Editing a nanobody against a PqqD family protein

The target was a PqqD family protein from Vallitalea, possibly a single domain of it: MLITRKMGVIDRFEPEEEEYLLYDSNKNRIKILNKTGAYIWSLIPDNEFINVDDITNELNKKFDTQVGNEKIKEDAKLFVSDLIKGEVVVAREE

The starting nanobody, numbered sequentially along its chain, was: QVQLQESGGGLVQAGGSLRLSCAASERSLSIDAMGWFRQGPGKEREFAAAIRWDDDSTYYADSVKGRFTISRDNDKNTVYLQMNSLKPDDTAVYYCAADSGWWKPDLSDPDEVRYWGQGTQVTVSS

Predicted starting complex, target first:
């Protein structure tokens, strides 16, 4: 599965909290990604598609001592699904 | 798959205390906070208390503030709800809840909850 940021989503990184504020102008609302979600969001470009497997690989590097690799793979799928439902990314098949 | 298991419910006299616990079956990046909702007879499920993973910030509904204390142990897979000065109006099924992990949680909204426990009954007699 390939993903990219949806056009029209505006973001702002908050360094003290390590969070992203996302603004969706279509829905006129702000959503806040927590520290983990903000990290994953930083991996997703706005001008090209990336493979979700690349996100899983980066999560394994960052969290492998806290959460098992099998669980990280499940969590990456859940996160991408949540971003699609939140209408902040678009997805296509490889 | 994360599963939540509650314990500690029961029958108690008004003014008494109970301690609820909830254990998550595993650690997950899909959990940012854990907490408790409750549903009294003929009422909607409502938020009671929550604690965040990151900074141990705690949140309470006004109806329980000062009487209930949420905490967690060092392994971060288990949360506790200490309920003091119990009233008959606290009678409810108490559900452990864990939110969806990536969005900064609004735990007052049950639609933000990713994982639910099966519930434990707390009955406060007058």

All structures and outcomes here were computed rather than measured, with each effect judged by comparing predicted interfaces.

The first variant changed serine 28 to aspartate in the nanobody's CDR1 and tryptophan 103 to phenylalanine in CDR3. Ser28 had hydrogen-bonded to target Asp75, while Trp103 lay against target Leu22, Lys31, Ile32, Leu33, Leu83 and Val88. The pair was predicted to be damaging relative to the starting design, which remained the reference. No reliable pose emerged. An acid beside Asp75 and a smaller ring in a largely hydrophobic pocket were both plausible causes.

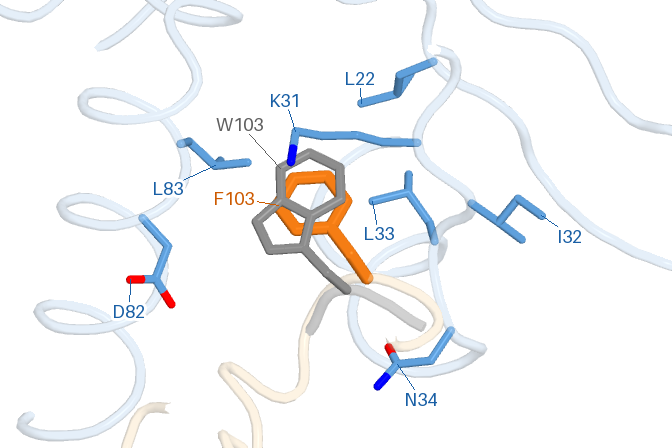
Tryptophan 103 to phenylalanine near target Leu22, Ile32, Leu33 and Leu83, with the old side chain gray, the new one orange and target residues blue. Here and below, any dashes link polar atoms that lie close in one sampled model; a bond that most other predictions lack is treated as absent in the text.

Aspartate 32 to leucine in CDR1 was paired with glycine 101 to asparagine in CDR3. Both original residues had hydrogen-bonded to Asn34 in a target loop, the glycine through its backbone. Predicted binding was weaker, and the nanobody could not be placed with confidence. Leucine could not replace the aspartate's side-chain hydrogen bond, and asparagine may have crowded position 101.

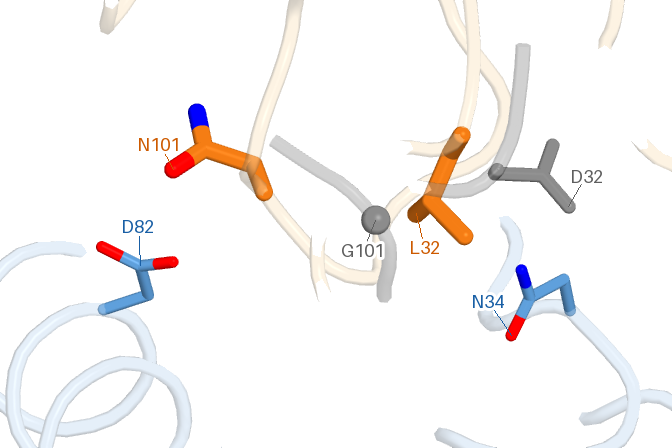
Aspartate 32 to leucine and glycine 101 to asparagine, with target Asn34 and Asp82.

Lysine 104 to tyrosine altered a CDR3 residue that formed a salt bridge with target Glu19 and paired backbone to backbone with Ile32 on a target strand. The edit was predicted to be tolerated, with no gain, so the reference kept its lysine. Tyr104 preserved the backbone pairing, hydrogen-bonded to Glu19 and also touched Leu33 and Asn34. Elsewhere, salt bridges formed with target Lys27 and Arg29, while Trp103 lost contact with Leu83 and Val88. These shifts may have cancelled out, but the charge at 104 appeared dispensable.

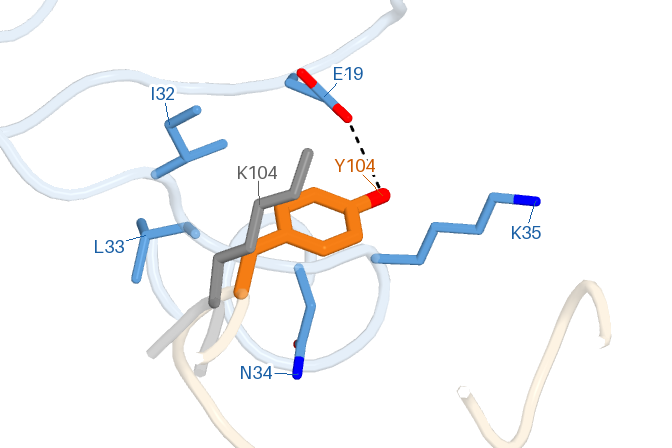
Lysine 104 to tyrosine beside target Glu19, Ile32, Leu33 and Asn34.

Leucine 29 to asparagine came with glutamate 112 to valine. Leu29 in CDR1 had nestled against target Phe63, Val67 and Asp75, its backbone hydrogen-bonding to the last, whereas Glu112 in CDR3 only grazed target Lys31. This variant came out behind in the prediction and had no dependable pose. Putting an amide on a hydrophobic patch seemed the likelier cost, although the edits were not separated.

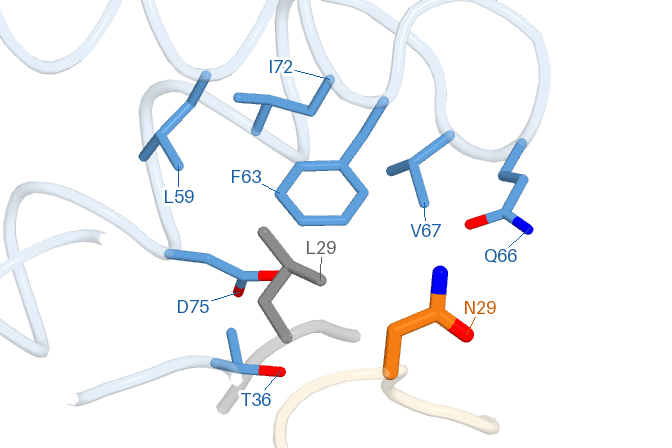
Leucine 29 to asparagine among target Phe63, Val67, Ile72 and Asp75.

Another variant combined tryptophan 102 to valine with glutamate 112 to phenylalanine, both in CDR3. Trp102 had stretched across the target's helical residues Thr36, Asp75, Leu78, Phe79 and Asp82, hydrogen-bonding to Asp82 and pairing with the backbone of Asn34. Glu112 was marginal to the interface. The combination was predicted to be advantageous and became the reference.

Val102 kept the Asn34 pairing, bonded to Asp82 through its backbone, and sat against Leu33, Gly37, Phe79 and Leu83. The nanobody's Leu29 and Ser30 now reached target Phe79, and Trp103 gained a hydrogen bond to the Asp82 backbone. The smaller residue may have let both loops settle closer. Phe112 made no lasting contact, but its contribution could not be excluded.

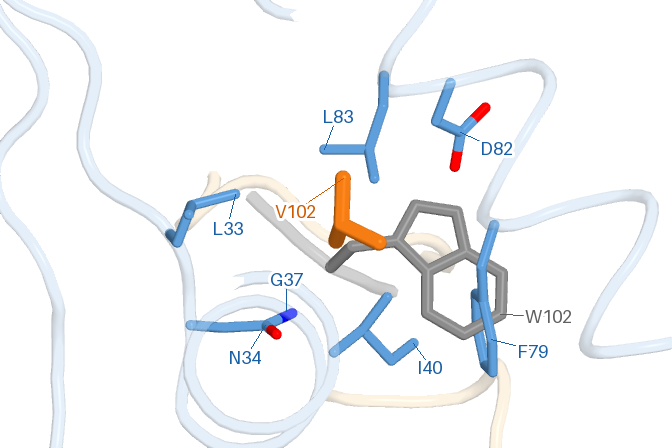
Tryptophan 102 to valine among target Leu33, Gly37, Phe79, Asp82 and Leu83.

Glycine 101 to valine was tried alone, at the residue whose backbone bonded to target Asn34. The variant was expected to be a much weaker binder, and its placement was uncertain. A branched side chain probably found no room near target Phe79 and Asp82, or disfavored a backbone conformation that glycine adopted easily.

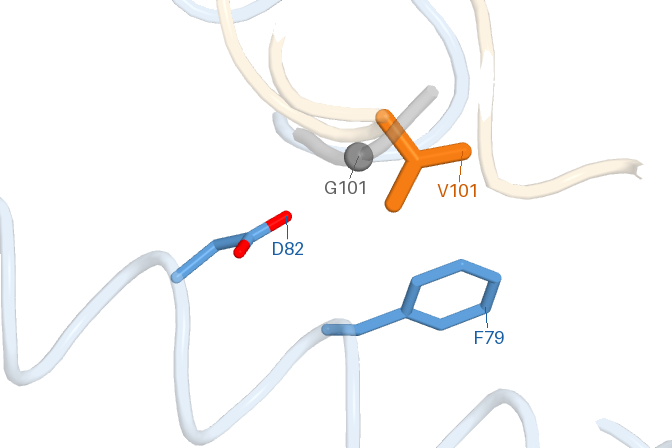
Glycine 101 to valine near target Phe79 and Asp82.

Arginine 27 to lysine in CDR1 was combined with glycine 101 to tryptophan. Arg27 had only brushed target Gln66, Val67 and Lys71, while Gly101 held its backbone bond to Asn34. Predicted binding was far weaker, with no trustworthy pose. The lysine was a conservative change, so the valine result pointed to bulk at 101 as the more likely cause.

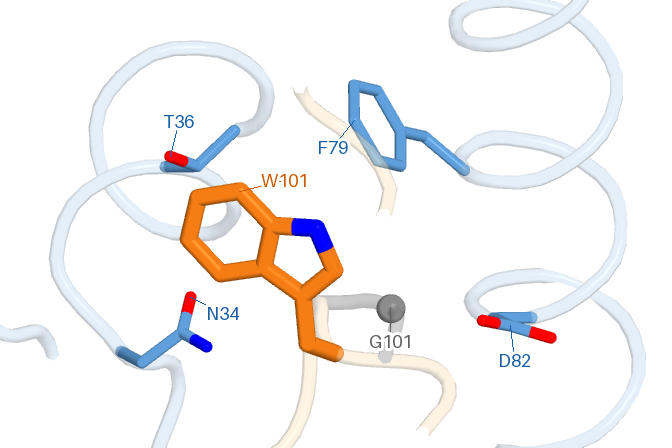
Glycine 101 to tryptophan with target Asn34, Thr36, Phe79 and Asp82.

Tryptophan 103 to methionine replaced the ring that filled the pocket between the target's Lys31 to Leu33 strand and helical Leu83, and that hydrogen-bonded to the Asp82 backbone. The prediction put this variant behind the reference and gave no firm binding mode. Hydrophobicity alone seemed insufficient, since methionine offered neither the broad flat surface nor the ring NH of tryptophan.

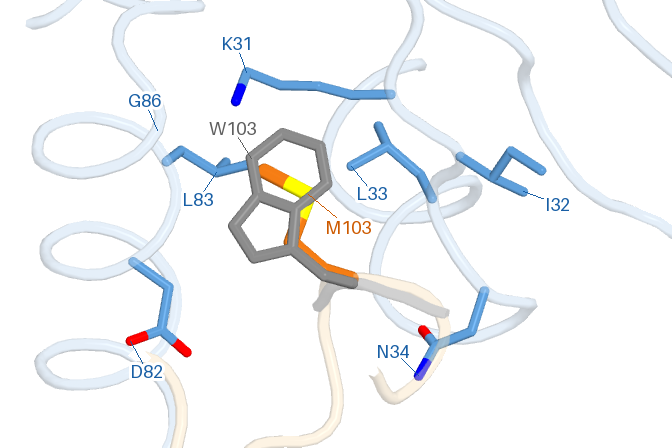
Tryptophan 103 to methionine beside target Lys31, Ile32, Leu33, Asp82 and Leu83.

Valine 102 to glycine removed the side chain lodged among target Leu33, Gly37, Phe79, Asp82 and Leu83. It was predicted to be damaging, and the complex was too uncertain to read contacts from. Glycine could in principle have made the same backbone bonds, but presumably left a hydrophobic hollow empty and the loop more flexible.

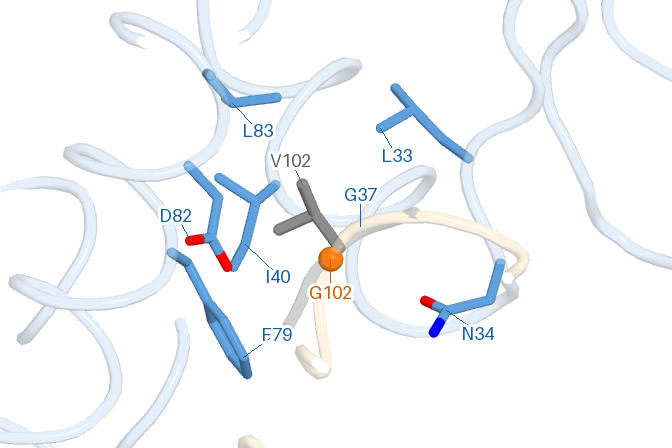
Valine 102 to glycine with target Leu33, Gly37, Phe79 and Leu83.

Serine 30 to alanine took the hydroxyl off a CDR1 residue resting on target Phe79. This variant came out ahead in the prediction and was carried forward as the reference. Ala30 kept the contact, and a methyl group probably suited the aromatic ring better than a polar group did. A salt bridge also appeared between Asp54 in CDR2 and target Lys35.

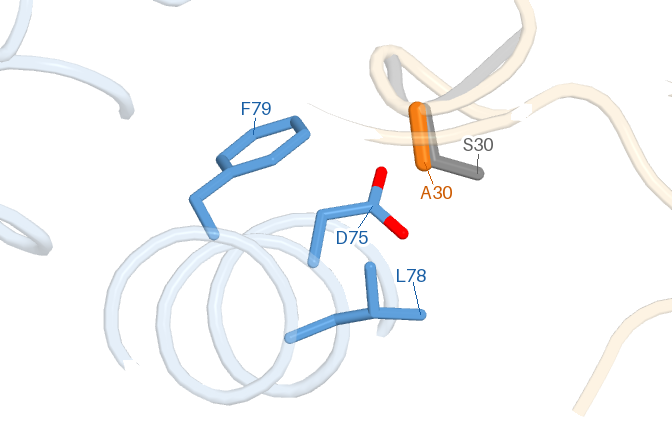
Serine 30 to alanine near target Asp75, Leu78 and Phe79.

Valine 102 to tryptophan, a return to the starting residue, was joined with tryptophan 103 to phenylalanine. These residues had occupied neighboring hydrophobic sites, both bordered by target Leu33 and Leu83. The result was expected to be a weaker binder. Trp102 kept the Asn34 pairing but no longer reached Leu33 or Leu83, and Phe103 lacked the contacts with Leu22, Ile32 and Val88 and the bond to Asp82. The nanobody's Ala30 also left Phe79, and the Asp54 salt bridge disappeared. One residue may have been too large and the other too small.

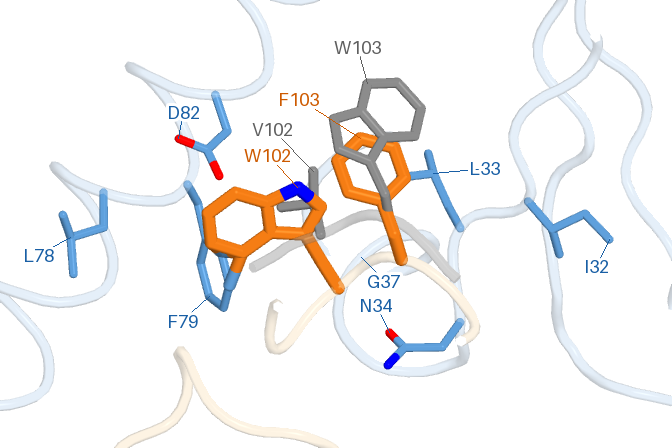
Valine 102 to tryptophan and tryptophan 103 to phenylalanine, with target Leu33, Asn34, Phe79 and Asp82.

Aspartate 54 to glutamate lengthened the CDR2 partner of target Lys35, while glycine 101 to leucine added a side chain at the backbone link to Asn34. Together they were predicted to be severely damaging, and no convincing pose was found. Glutamate retained the charge, so crowding at 101 was again the more probable explanation.

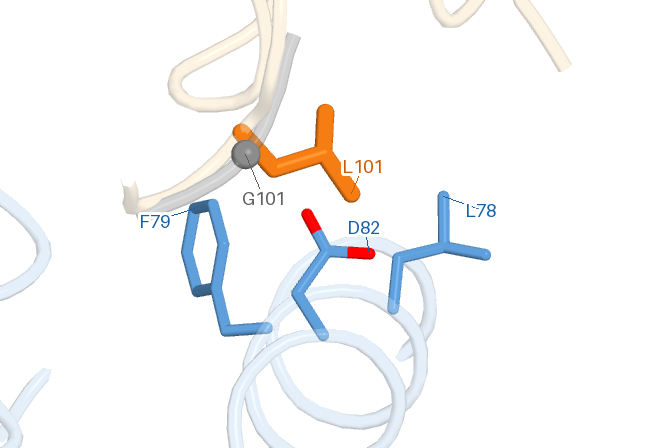
Glycine 101 to leucine near target Leu78, Phe79 and Asp82.

Tryptophan 103 to lysine was tested with arginine 114 to leucine. Trp103 had filled its pocket beside target Leu33 and Leu83, and Arg114, late in CDR3, had lain over target Leu78 and formed a salt bridge with Asp82. The variant fell far behind in the prediction, without a settled pose. Placing a charge in the pocket and giving up the salt bridge could each have contributed.

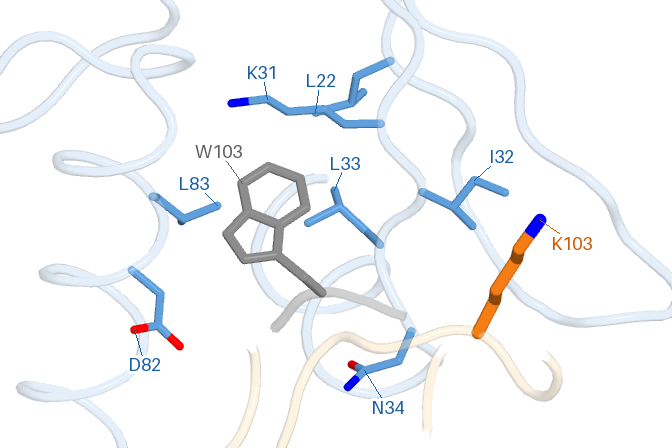
Tryptophan 103 to lysine, with the variant laid onto the earlier design's pose beside target Leu22, Ile32, Leu33 and Leu83.

Serine 100 to alanine changed a CDR3 residue in only glancing contact with target Leu78 and Asp82. Predicted binding was stronger, and this became the reference. Ala100 itself merely skimmed Asp82, but Leu29 gained contact with target Ile72 and Trp103 with Asp82, while the salt bridge from Asp54 to Lys35 was lost. The alanine's own contacts did not explain the gain, which may have come from a small reseating of the loops.

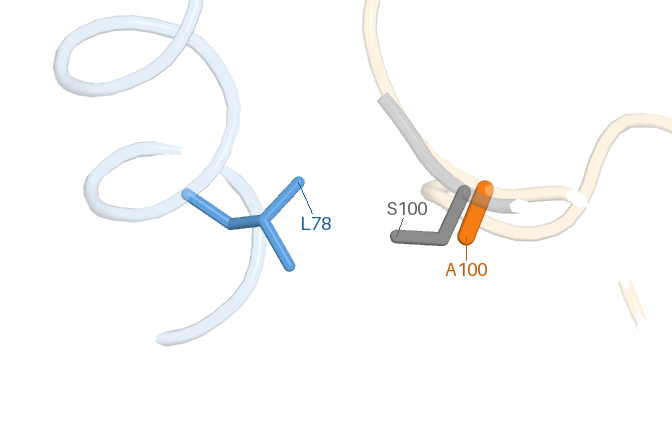
Serine 100 to alanine beside target Leu78.

Valine 102 to leucine came with arginine 114 to lysine. Both original residues had engaged target Asp82, the valine from its hollow beside Phe79 and the arginine through a salt bridge. The variant was expected to be a far weaker binder. Leu102 kept the Asn34 pairing and reached Thr36 and Ile40, but lost Leu33 and Asp82. Lys114 held no persistent contact despite its charge, and Trp103 also lost its packing against Asp82. The loosened grip on that aspartate may have been the cost, though neither edit could be singled out.

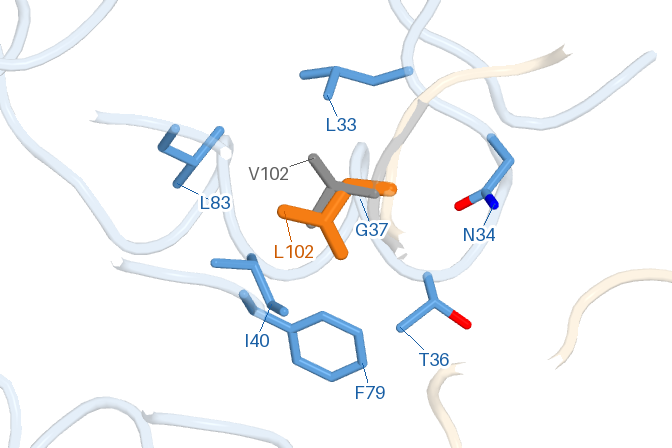
Valine 102 to leucine among target Leu33, Thr36, Gly37, Ile40, Phe79 and Leu83.

Proline 105 to alanine concerned a CDR3 residue with no regular target contact. It was predicted to be tolerated, leaving binding about level, and was not kept. Ala105 also stayed clear of the target, and the proline's rigidity seemed unnecessary. The salt bridge from Asp54 to target Lys35 returned without benefit, which suggested that it mattered little.

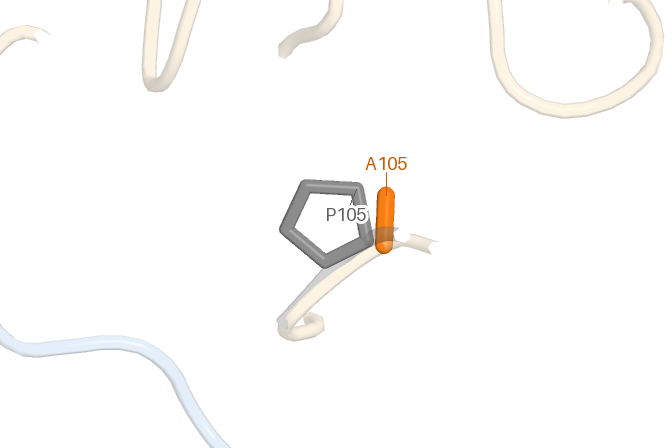
Proline 105 to alanine, with no target residue close enough to be drawn.

Arginine 114 to tyrosine, on its own, replaced the residue covering target Leu78 and ion-paired with Asp82. Predicted binding was much weaker. Tyr114 still touched Leu78 and hydrogen-bonded to Asp82, so a neutral bond was apparently a poor substitute for the salt bridge. Since lysine had failed to hold that bridge in the paired variant, arginine's reach and guanidinium shape may have mattered along with its charge.

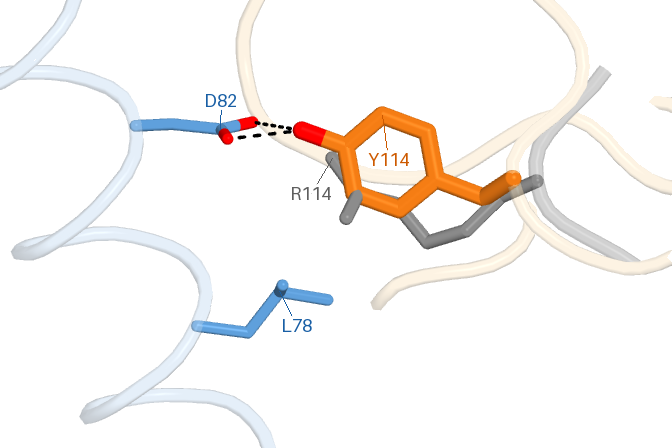
Arginine 114 to tyrosine with target Leu78 and Asp82.

Glycine 101 to serine put a small polar side chain on the residue bonded through its backbone to target Asn34. The variant came out behind in the prediction. Ser101 preserved that bond, but Trp103 no longer rested against Asp82. Even this modest addition may have nudged the loop out of place, consistent with the larger penalty for valine.

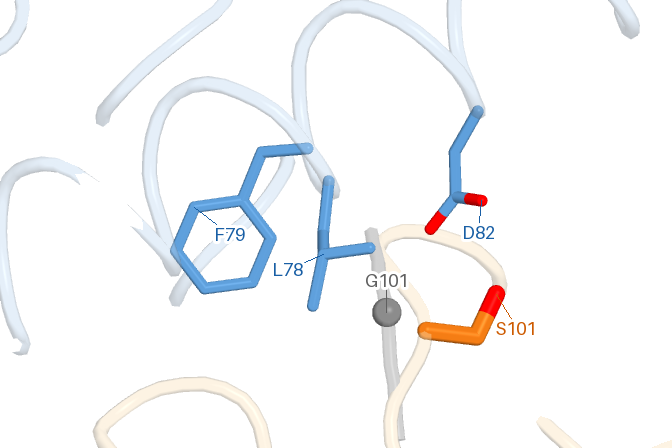
Glycine 101 to serine near target Leu78, Phe79 and Asp82.

The best design overall carried serine 30 to alanine, serine 100 to alanine, tryptophan 102 to valine and glutamate 112 to phenylalanine. It came out far ahead of the start in the prediction, with a moderately confident interface. Its sequence was: QVQLQESGGGLVQAGGSLRLSCAASERSLAIDAMGWFRQGPGKEREFAAAIRWDDDSTYYADSVKGRFTISRDNDKNTVYLQMNSLKPDDTAVYYCAADAGVWKPDLSDPDFVRYWGQGTQVTVSS

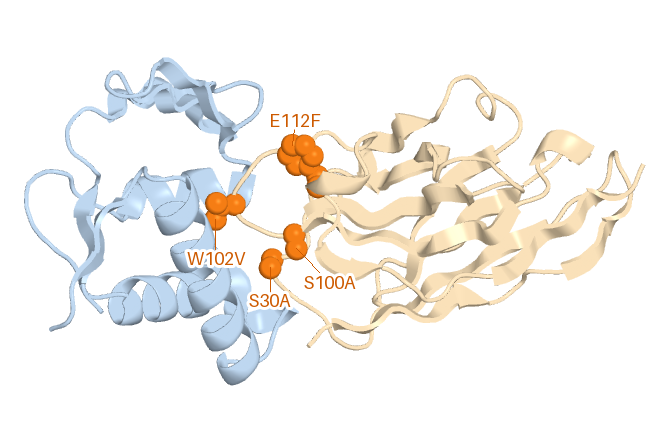
The whole final complex, with the target pale blue, the nanobody pale orange and the side chains that differ from the start as orange spheres.

The predictions favored a CDR3 whose residues 101 to 104 ran along target Ile32 to Asn34, held by backbone hydrogen bonds. They preferred glycine at 101, a compact hydrophobic residue such as valine at 102 beside target Phe79 and Leu83, and tryptophan at 103 in the pocket lined by Leu22, Leu33, Leu83 and Val88. Position 104 accepted either lysine or tyrosine opposite target Glu19, while 114 did best with arginine bridging to Asp82.

In CDR1, the favored design kept Ser28 bonded to target Asp75 and Leu29 against Phe63, Val67, Ile72 and Phe79, although neither was edited alone. Alanine was preferred to serine at nanobody positions 30 and 100. The changes to avoid, by these predictions, were adding a side chain at 101, emptying or probably overfilling the site at 102, replacing the tryptophan at 103, and giving up the arginine salt bridge to target Asp82.